# A minibinder for a Vibrionaceae ASCH domain-containing protein

A tryptophan on a strand near the target's N terminus stands out in this site, surrounded by side chains from the binder's sheet and helices. The target is an ASCH domain-containing protein from Vibrionaceae, and its partner is a 76-residue minibinder. All structures and binding effects here are model predictions, so experiments could tell a different story.

Target sequence: MDILSFYWKCMASSMDAKSQAYLEQYLQTLSQQEKDAIPSVSANYYCADEHNANACAELVRIGQKTASCSMELWYSEQGEMMPQVGNLQVVTNWDGEPVCVIRITDVRTCRYADVSEEFAHAEGEGDRTMAWWRKAHTRFFKAECEELGIEWHEQRLLLLERFEVVYPQLK

Starting binder: GVKVRAEQTGPRSFAFYIEVDINYPEEEAIRGFARVAVPFLRANGLTDEEIERVIEEAREEMRKAVERARRRRQRV

Modelled complex:
């Protein structure tokens, strides 16, 4: 008697209907060639709590936050897709409401210890200083490492992303 | 929503391809899966007990996919 067997290929879409409709407003302003050049699209908020997600979304919307980072291990060890230059993201608040569309303009890796003051300023958070950046991001990454059951240290690799707001367009 | 495709790959072997929106309610996603899978599996001779097991496996697979996708939300 043959054993009953199943193969599962299951993925979660990074785009809900609200975000997809919002993105379409931007896409309608593009030529077909421009649309064909987009490697990937997604929708998300920043950080891991309501206060910071909402604060970061506003900072991105106004053009003050133009960079973000994440631990590189999400891509190399946990199987997430590596961000690519040209990717579009619908930035949402904590409740999933779109606030703008960004385009990734730069992707590189860097040890946490080697993050520059210029990058901390580009992240645009707090008072935009390296001291503030270090305090906030050490707290964030320590909590993330604890959740993953791994040790935090300052030699961990980060993926550094730069981006620009492409929608709505400023006059 | 949820998009589901099912195919038979052998006499008692099946493949399911599922895409679920990250914030879509789990019970709605399960109903959407079942709407496609139940008639398909019955047509291929599975018992009610076997089909219930498939539905529970699908629930777990969708939970895992959502958990993986939510980890991407931890950019700062």
């Amino acid at each position: 008697m043959d054993i009953l067997s199943f193969y599962w290929k299951c993925m979660a879409s990074s785009m809900d209907a609200k975000s997809q409709a919002y993105l379409e407003q931007y896409l309608q302003t593009l030529s077909q060639q421009e649309k064909d050049a987009i490697p990937s699209v997604s929708a998300n908020y920043y950080c891991a709590d309501e206060h910071n997600a909402n604060a970061c979304a506003e900072l991105v919307r106004i053009g003050q936050k133009t960079a973000s980072c994440s631990m590189e291990l999400w891509y190399s060890e946990q199987g997430e897709m590596m961000p690519q230059v040209g990717n579009l993201q619908v930035v949402t608040n904590w409740d999933g409401e779109p606030v703008c569309v960004i385009r990734i303009t730069d992707v590189r890796t860097c040890r946490y210890a080697d993050v520059s003051e210029e990058f901390a300023h580009a992240e645009g958070e707090g008072d935009r200083t390296m001291a503030w950046w270090r305090k906030a991001h050490t707290r964030f990454f320590k909590a993330e490492c604890e959740e993953l059951g791994i040790e935090w240290h300052e030699q961990r690799l980060l993926l550094l992303e730069r981006f620009e707001v492409v929608y709505p367009q400023l006059k | 929503g949820v998009k589901v495709r099912a195919e038979q790959t052998g006499p008692r072997s099946f493949a399911f391809y599922i895409e679920v929106d990250i914030n879509y309610p789990e019970e709605e996603a399960i109903r959407g899966f079942a709407r496609v899978a139940v008639p398909f599996l019955r047509a291929n001779g599975l018992t009610d007990e076997e089909i219930e097991r498939v539905i529970e496996e699908a629930r777990e697979e969708m939970r895992k996919a959502v958990e993986r996708a939510r980890r991407r939300r931890q950019r700062v």

The binder's second strand pairs with target residues S5 to S13, its helices help cover target F6 and W8, and its C-terminal tail reaches target C47 and C69. Each design adds substitutions to the parent, meaning the best binder so far.

## The paired strand and its neighbouring helix

F16→R replaces a strand residue that lies against target F6 and W8 and makes backbone hydrogen bonds to Y7 and K9. Predicted recognition of the target is poorer than in the parent, which is kept. No reliable pose emerges, but a charge probably fits badly between aromatic rings.

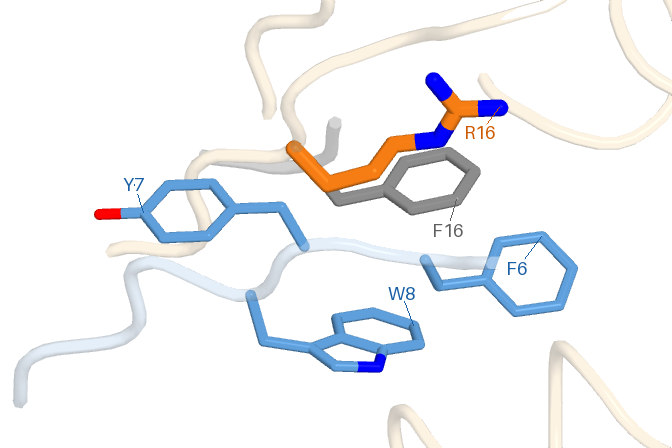
F16→R laid onto the parent's pose, with the old side chain gray, the new one orange and target F6, Y7 and W8 blue. Each close-up shows one of several predicted models, with close polar atoms joined by dashes; the description keeps to bonds found in a majority of the models.

R68→K changes a helix residue that hydrogen-bonds to the backbone of target C10. This variant should bind about as well as the parent, so R68 stays. Lysine makes no steady contact, while binder D21 gains one with target D16, suggesting that the hydrogen bond is dispensable.

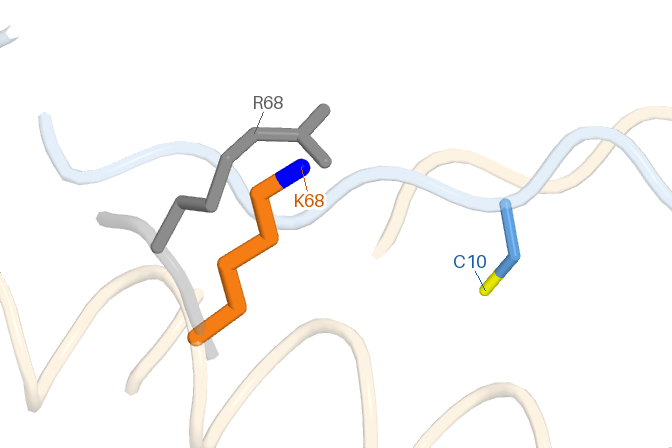
R68→K beside target C10.

## The tail and the cover over the target strand

R75→K alters a tail residue that rests on target Y46, pairs with the C47 backbone and forms a salt bridge with E161. Binding is expected to increase, and this design becomes the parent. Lysine keeps those interactions and also packs against E161, so its slimmer cationic tip may fit the site better.

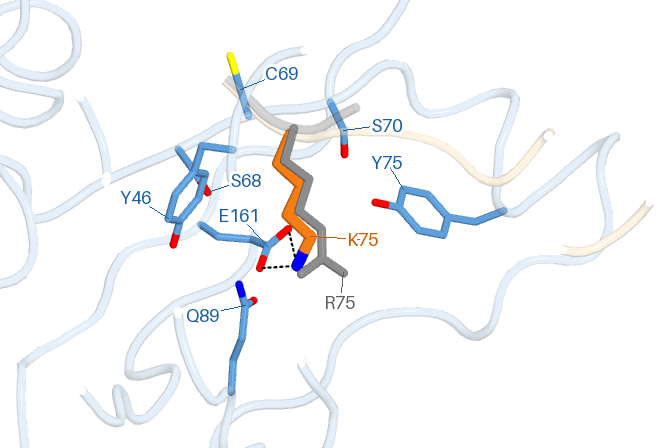
R75→K among target Y46, S68, C69, S70 and E161.

F14→D comes with A65→M. Binder F14 covers target L4 and F6 from the paired strand, while A65, on the second helix, touches target C10 and M11. Modelled recognition is far poorer, and the parent stands. The variant cannot be placed with confidence. Burying aspartate among nonpolar groups is a likely cost, though methionine could also crowd the interface.

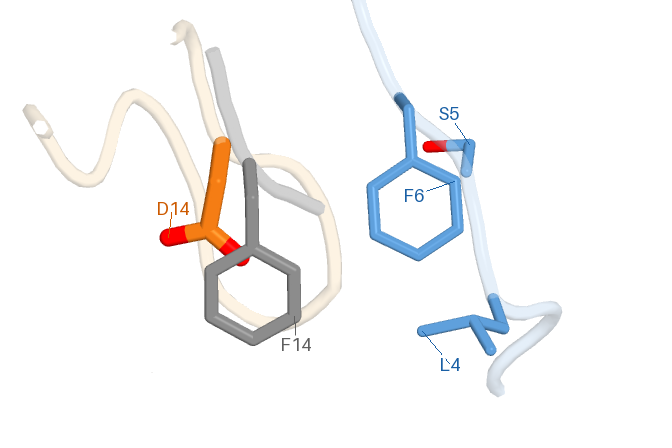
F14→D laid onto the parent's pose, near target L4, S5 and F6.

E57→M replaces a helix glutamate that lies against target W8 and hydrogen-bonds to it. The variant should bind about as tightly as the parent and is not adopted. Methionine touches target F6 and W8, while binder L46 loses F6. New nonpolar contact may roughly offset the losses.

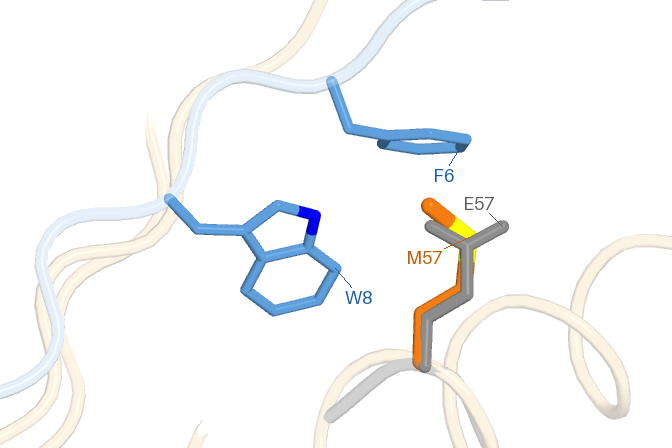
E57→M by target F6 and W8, with the parent laid onto the new pose.

The next design combines Y17→N, V54→A and R73→M. In the parent, strand residue Y17 touches target Y7 and K9, helix residue V54 touches target F6 and W8, and tail residue R73 touches target W74 and Y75. Binding is expected to increase greatly, and all three are carried forward.

Binder N17 keeps only K9 and A54 only F6, whereas M73 adds target S70 and E80. Binder L41 and R53 now reach F6, R53 hydrogen-bonds to the target L4 backbone, and binder S13 loses its bond to target S5. Methionine may suit the aromatic patch, and alanine may let the helices settle closer, but their effects cannot be separated.

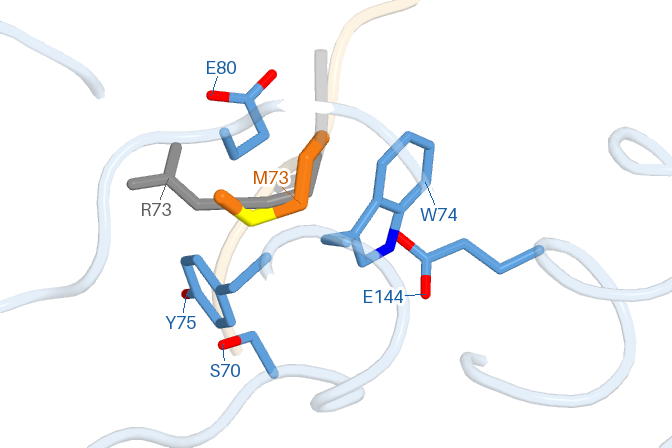
R73→M among target S70, W74, Y75 and E80.

M73→W and K75→T change the methionine on that patch and the lysine paired with target E161. Predicted recognition is far poorer, so neither is kept. Tryptophan retains target W74, Y75 and E80 but loses S70. Threonine keeps target Y46 and the backbone bond and adds C69, but cannot form the salt bridge, a plausible source of the decline.

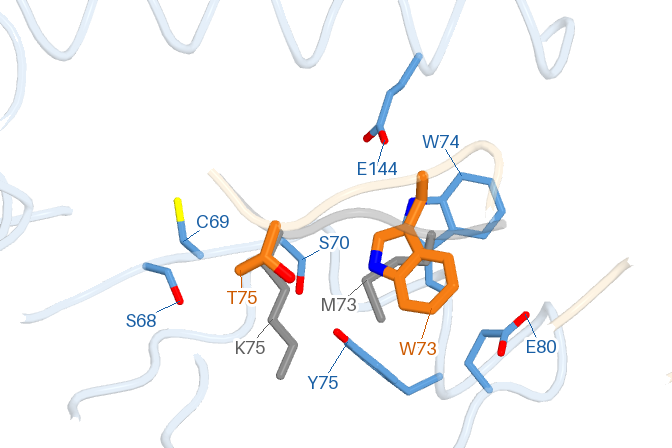
K75→T and M73→W near target C69, S70, W74, Y75 and E80.

E28→K changes a first-helix residue with no steady target contact. Alongside it, V76→I enlarges the terminal residue, which bonds to the target C69 backbone and sits against C69, H137, F140 and F141. This variant should bind more tightly, and it becomes the parent. Isoleucine keeps those contacts and adds target C47, while K28 still has no steady partner. Fuller occupation of the pocket is a reasonable explanation, though the charge reversal may contribute.

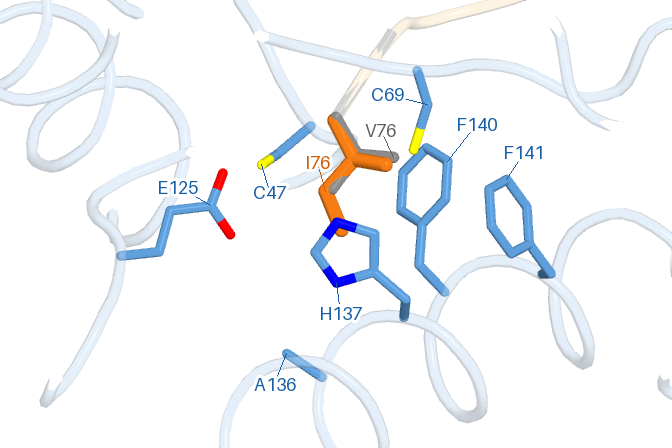
V76→I among target C47, C69, H137, F140 and F141.

R53→E reverses the charge of the helix residue that touches target F6 and bonds to the L4 backbone. Binding is expected to stay about level, and R53 remains. Glutamate only grazes L4, which suggests that the arginine's contacts add little.

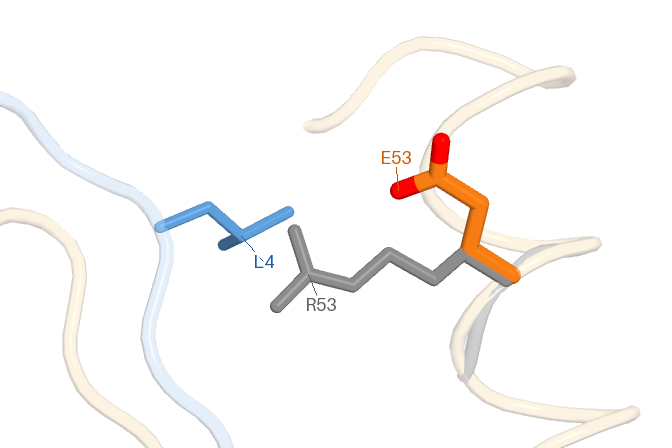
R53→E near target L4, with the parent laid onto the new pose.

N17→F, A54→V and K75→F arrive together. Binder N17 brushes target K9, A54 touches target F6, and K75 engages target Y46, C47 and E161. Computed recognition is far poorer, leaving the parent in place. F17 packs against K9 and V54 regains W8, while binder L41 and R53 lose their contacts. F75 touches target Y46 and S70 but gives up the salt bridge, which added packing may be unable to replace.

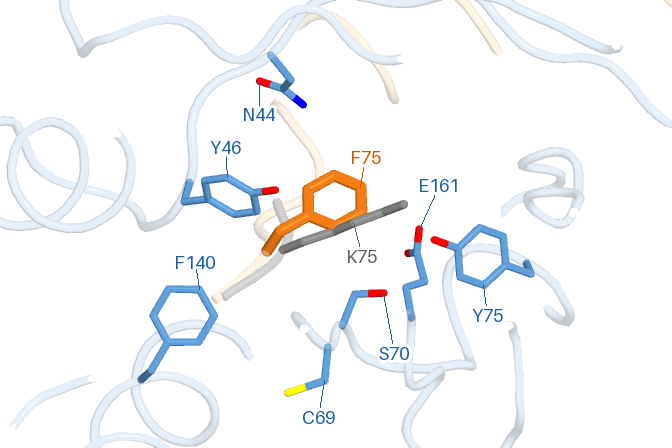
K75→F near target Y46, S70, F140 and E161.

K75→F is next paired with I18→V, which shortens a strand residue lying against target W8 and C10. The variant should bind far less tightly and is set aside. Valine preserves the contacts of I18. F75 again loses target E161, and its binder neighbours suffer too: M73 loses target E80, and Q74 loses target N44 and Y45. This points toward position 75 without isolating it.

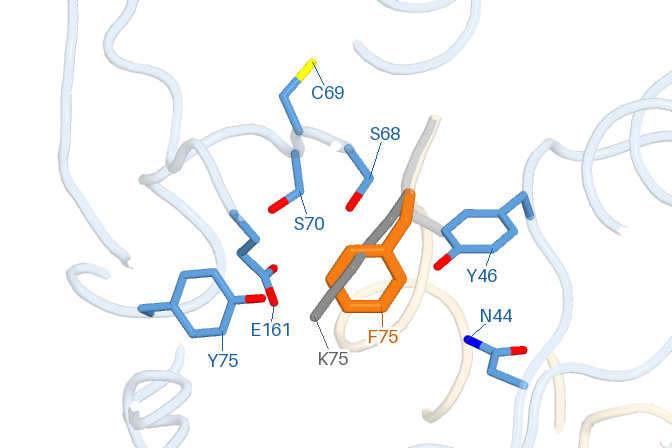
K75→F near target N44, Y46, S68, S70 and E161.

## The aromatic patch and terminal pocket

M73→H and Q74→L alter adjacent tail residues. M73 lies on target W74, Y75 and E80, while binder Q74 hydrogen-bonds to target N44 and touches Y45 and C47. Binding is expected to decrease sharply, so the parent is retained. Histidine keeps W74 and hydrogen-bonds to Y75 but loses E80. Leucine adds target A48 but cannot bond to N44, and binder I76 stops packing against target C69. The whole tail may be seated less well.

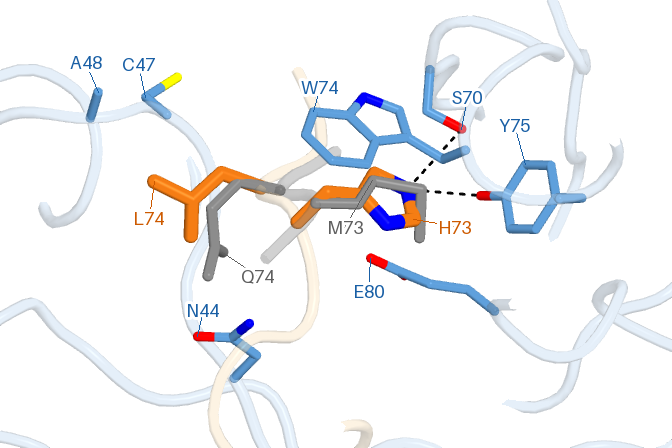
Q74→L and M73→H among target N44, C47, A48, W74 and Y75.

M73→R and I76→V restore the starting residues on the aromatic patch and in the terminal pocket. Predicted recognition is far poorer, and neither is adopted. Arginine forms a salt bridge with target E80 but loses Y75. Valine gains a backbone bond to target K65 but stops packing against C47 and C69. Nonpolar fit seems to matter more here than the new polar bonds.

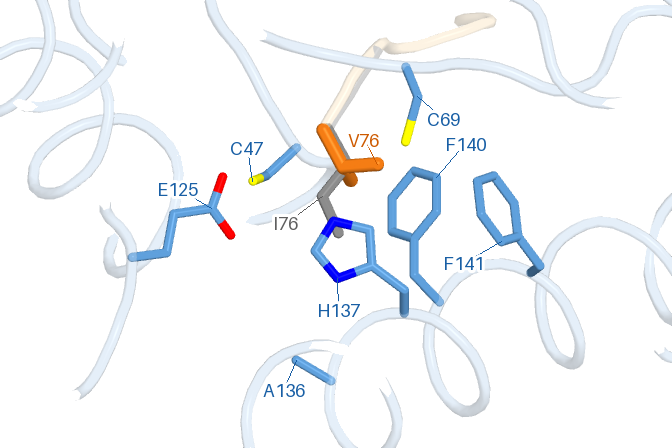
I76→V among target C47, C69, H137, F140 and F141.

F33→L, M73→W and Q74→H change a first-helix contact with target W8 and the tail's contacts around target W74 and N44. This variant should bind less tightly, so the parent stays. Leucine loses W8, tryptophan moves to target N44 and Q89, and histidine meets target W74 and bonds to E144. Either the rearranged tail or thinner cover over the target strand could be responsible.

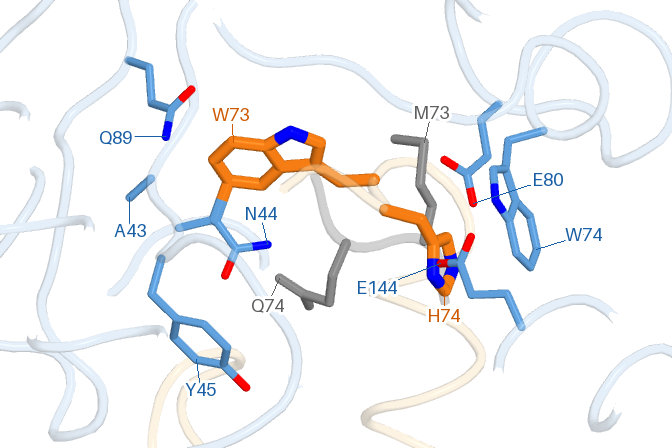
M73→W and Q74→H near target N44, W74, Q89 and E144.

## The strand's end and the tail

V20→Y changes a strand residue touching target A12, and I76→S changes the occupant of the terminal pocket. Binding is expected to fall steeply, and both are dropped. Tyrosine keeps the strand pairing and adds target C10. Serine hydrogen-bonds to target H137 but loses packing against C47, C69, F140 and F141, probably leaving the pocket underfilled.

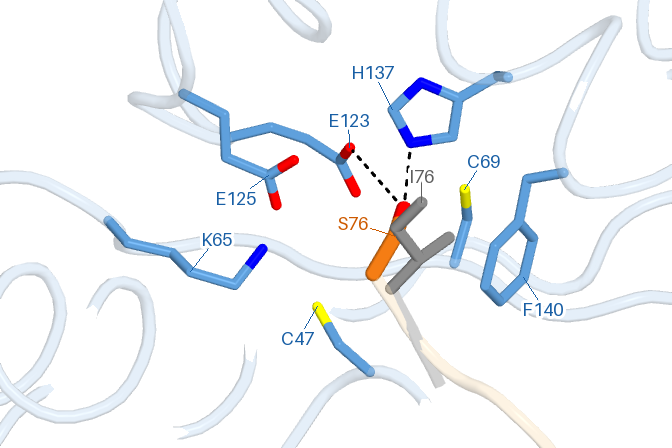
I76→S among target C47, K65, C69, H137 and F140.

D21→T, A65→Q and R72→Q are made together. Binder D21 sits near the like-charged target D16, A65 touches target C10 and M11, and R72 skims target W74 and E80. Modelled recognition is far poorer, and the parent is kept. Threonine still touches D16 without the repulsion, and Q72 remains peripheral. Q65 loses M11, binder R68 loses its bond to C10, and binder I22 loses target S14. Crowding at position 65 is possible, but the contacts do not clearly explain so large a drop.

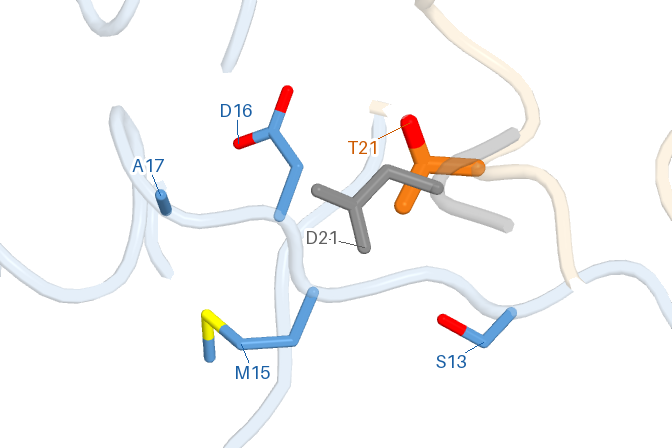
D21→T beside target S13, M15, D16 and A17.

## The whole interface

The best design carries Y17→N, E28→K, V54→A, R73→M, R75→K and V76→I. It is predicted to bind far better than the starting binder, with a confidently modelled interface.

Final binder: GVKVRAEQTGPRSFAFNIEVDINYPEEKAIRGFARVAVPFLRANGLTDEEIERAIEEAREEMRKAVERARRRMQKI

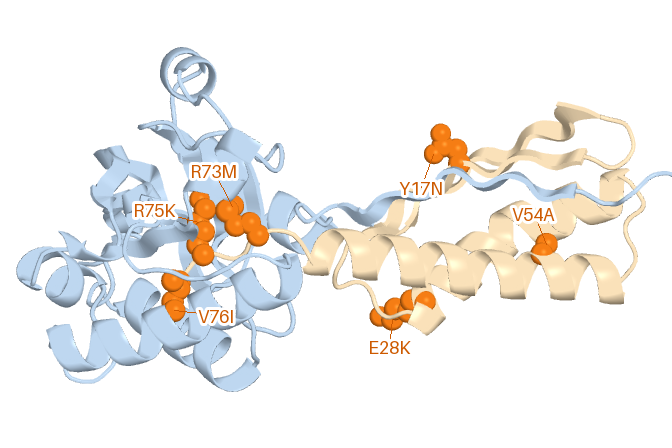
The final complex, with the target pale blue, the binder pale orange and side chains that differ from the start as orange spheres.

The predictions favor a binder that pairs with the target's N-terminal strand and covers target L4, F6, W8 and C10 with nonpolar side chains, notably binder F14, F16 and I18. They disfavor arginine at position 16 and probably aspartate at 14. Alanine at 54 and 65 appears suitable, though neither position is varied alone, while positions 53, 57 and 68 tolerate the substitutions tried.

In the tail, the predictions favor lysine at 75, paired with target E161. On the weaker evidence of combined substitutions, they also favor methionine at 73 against target W74 and Y75, glutamine at 74 bonded to target N44, and isoleucine at 76 beside target F140 and F141. The changes to avoid are those that accompany large predicted losses: removing the positive charge at 75, replacing the methionine at 73, or putting a smaller or polar side chain in the terminal pocket.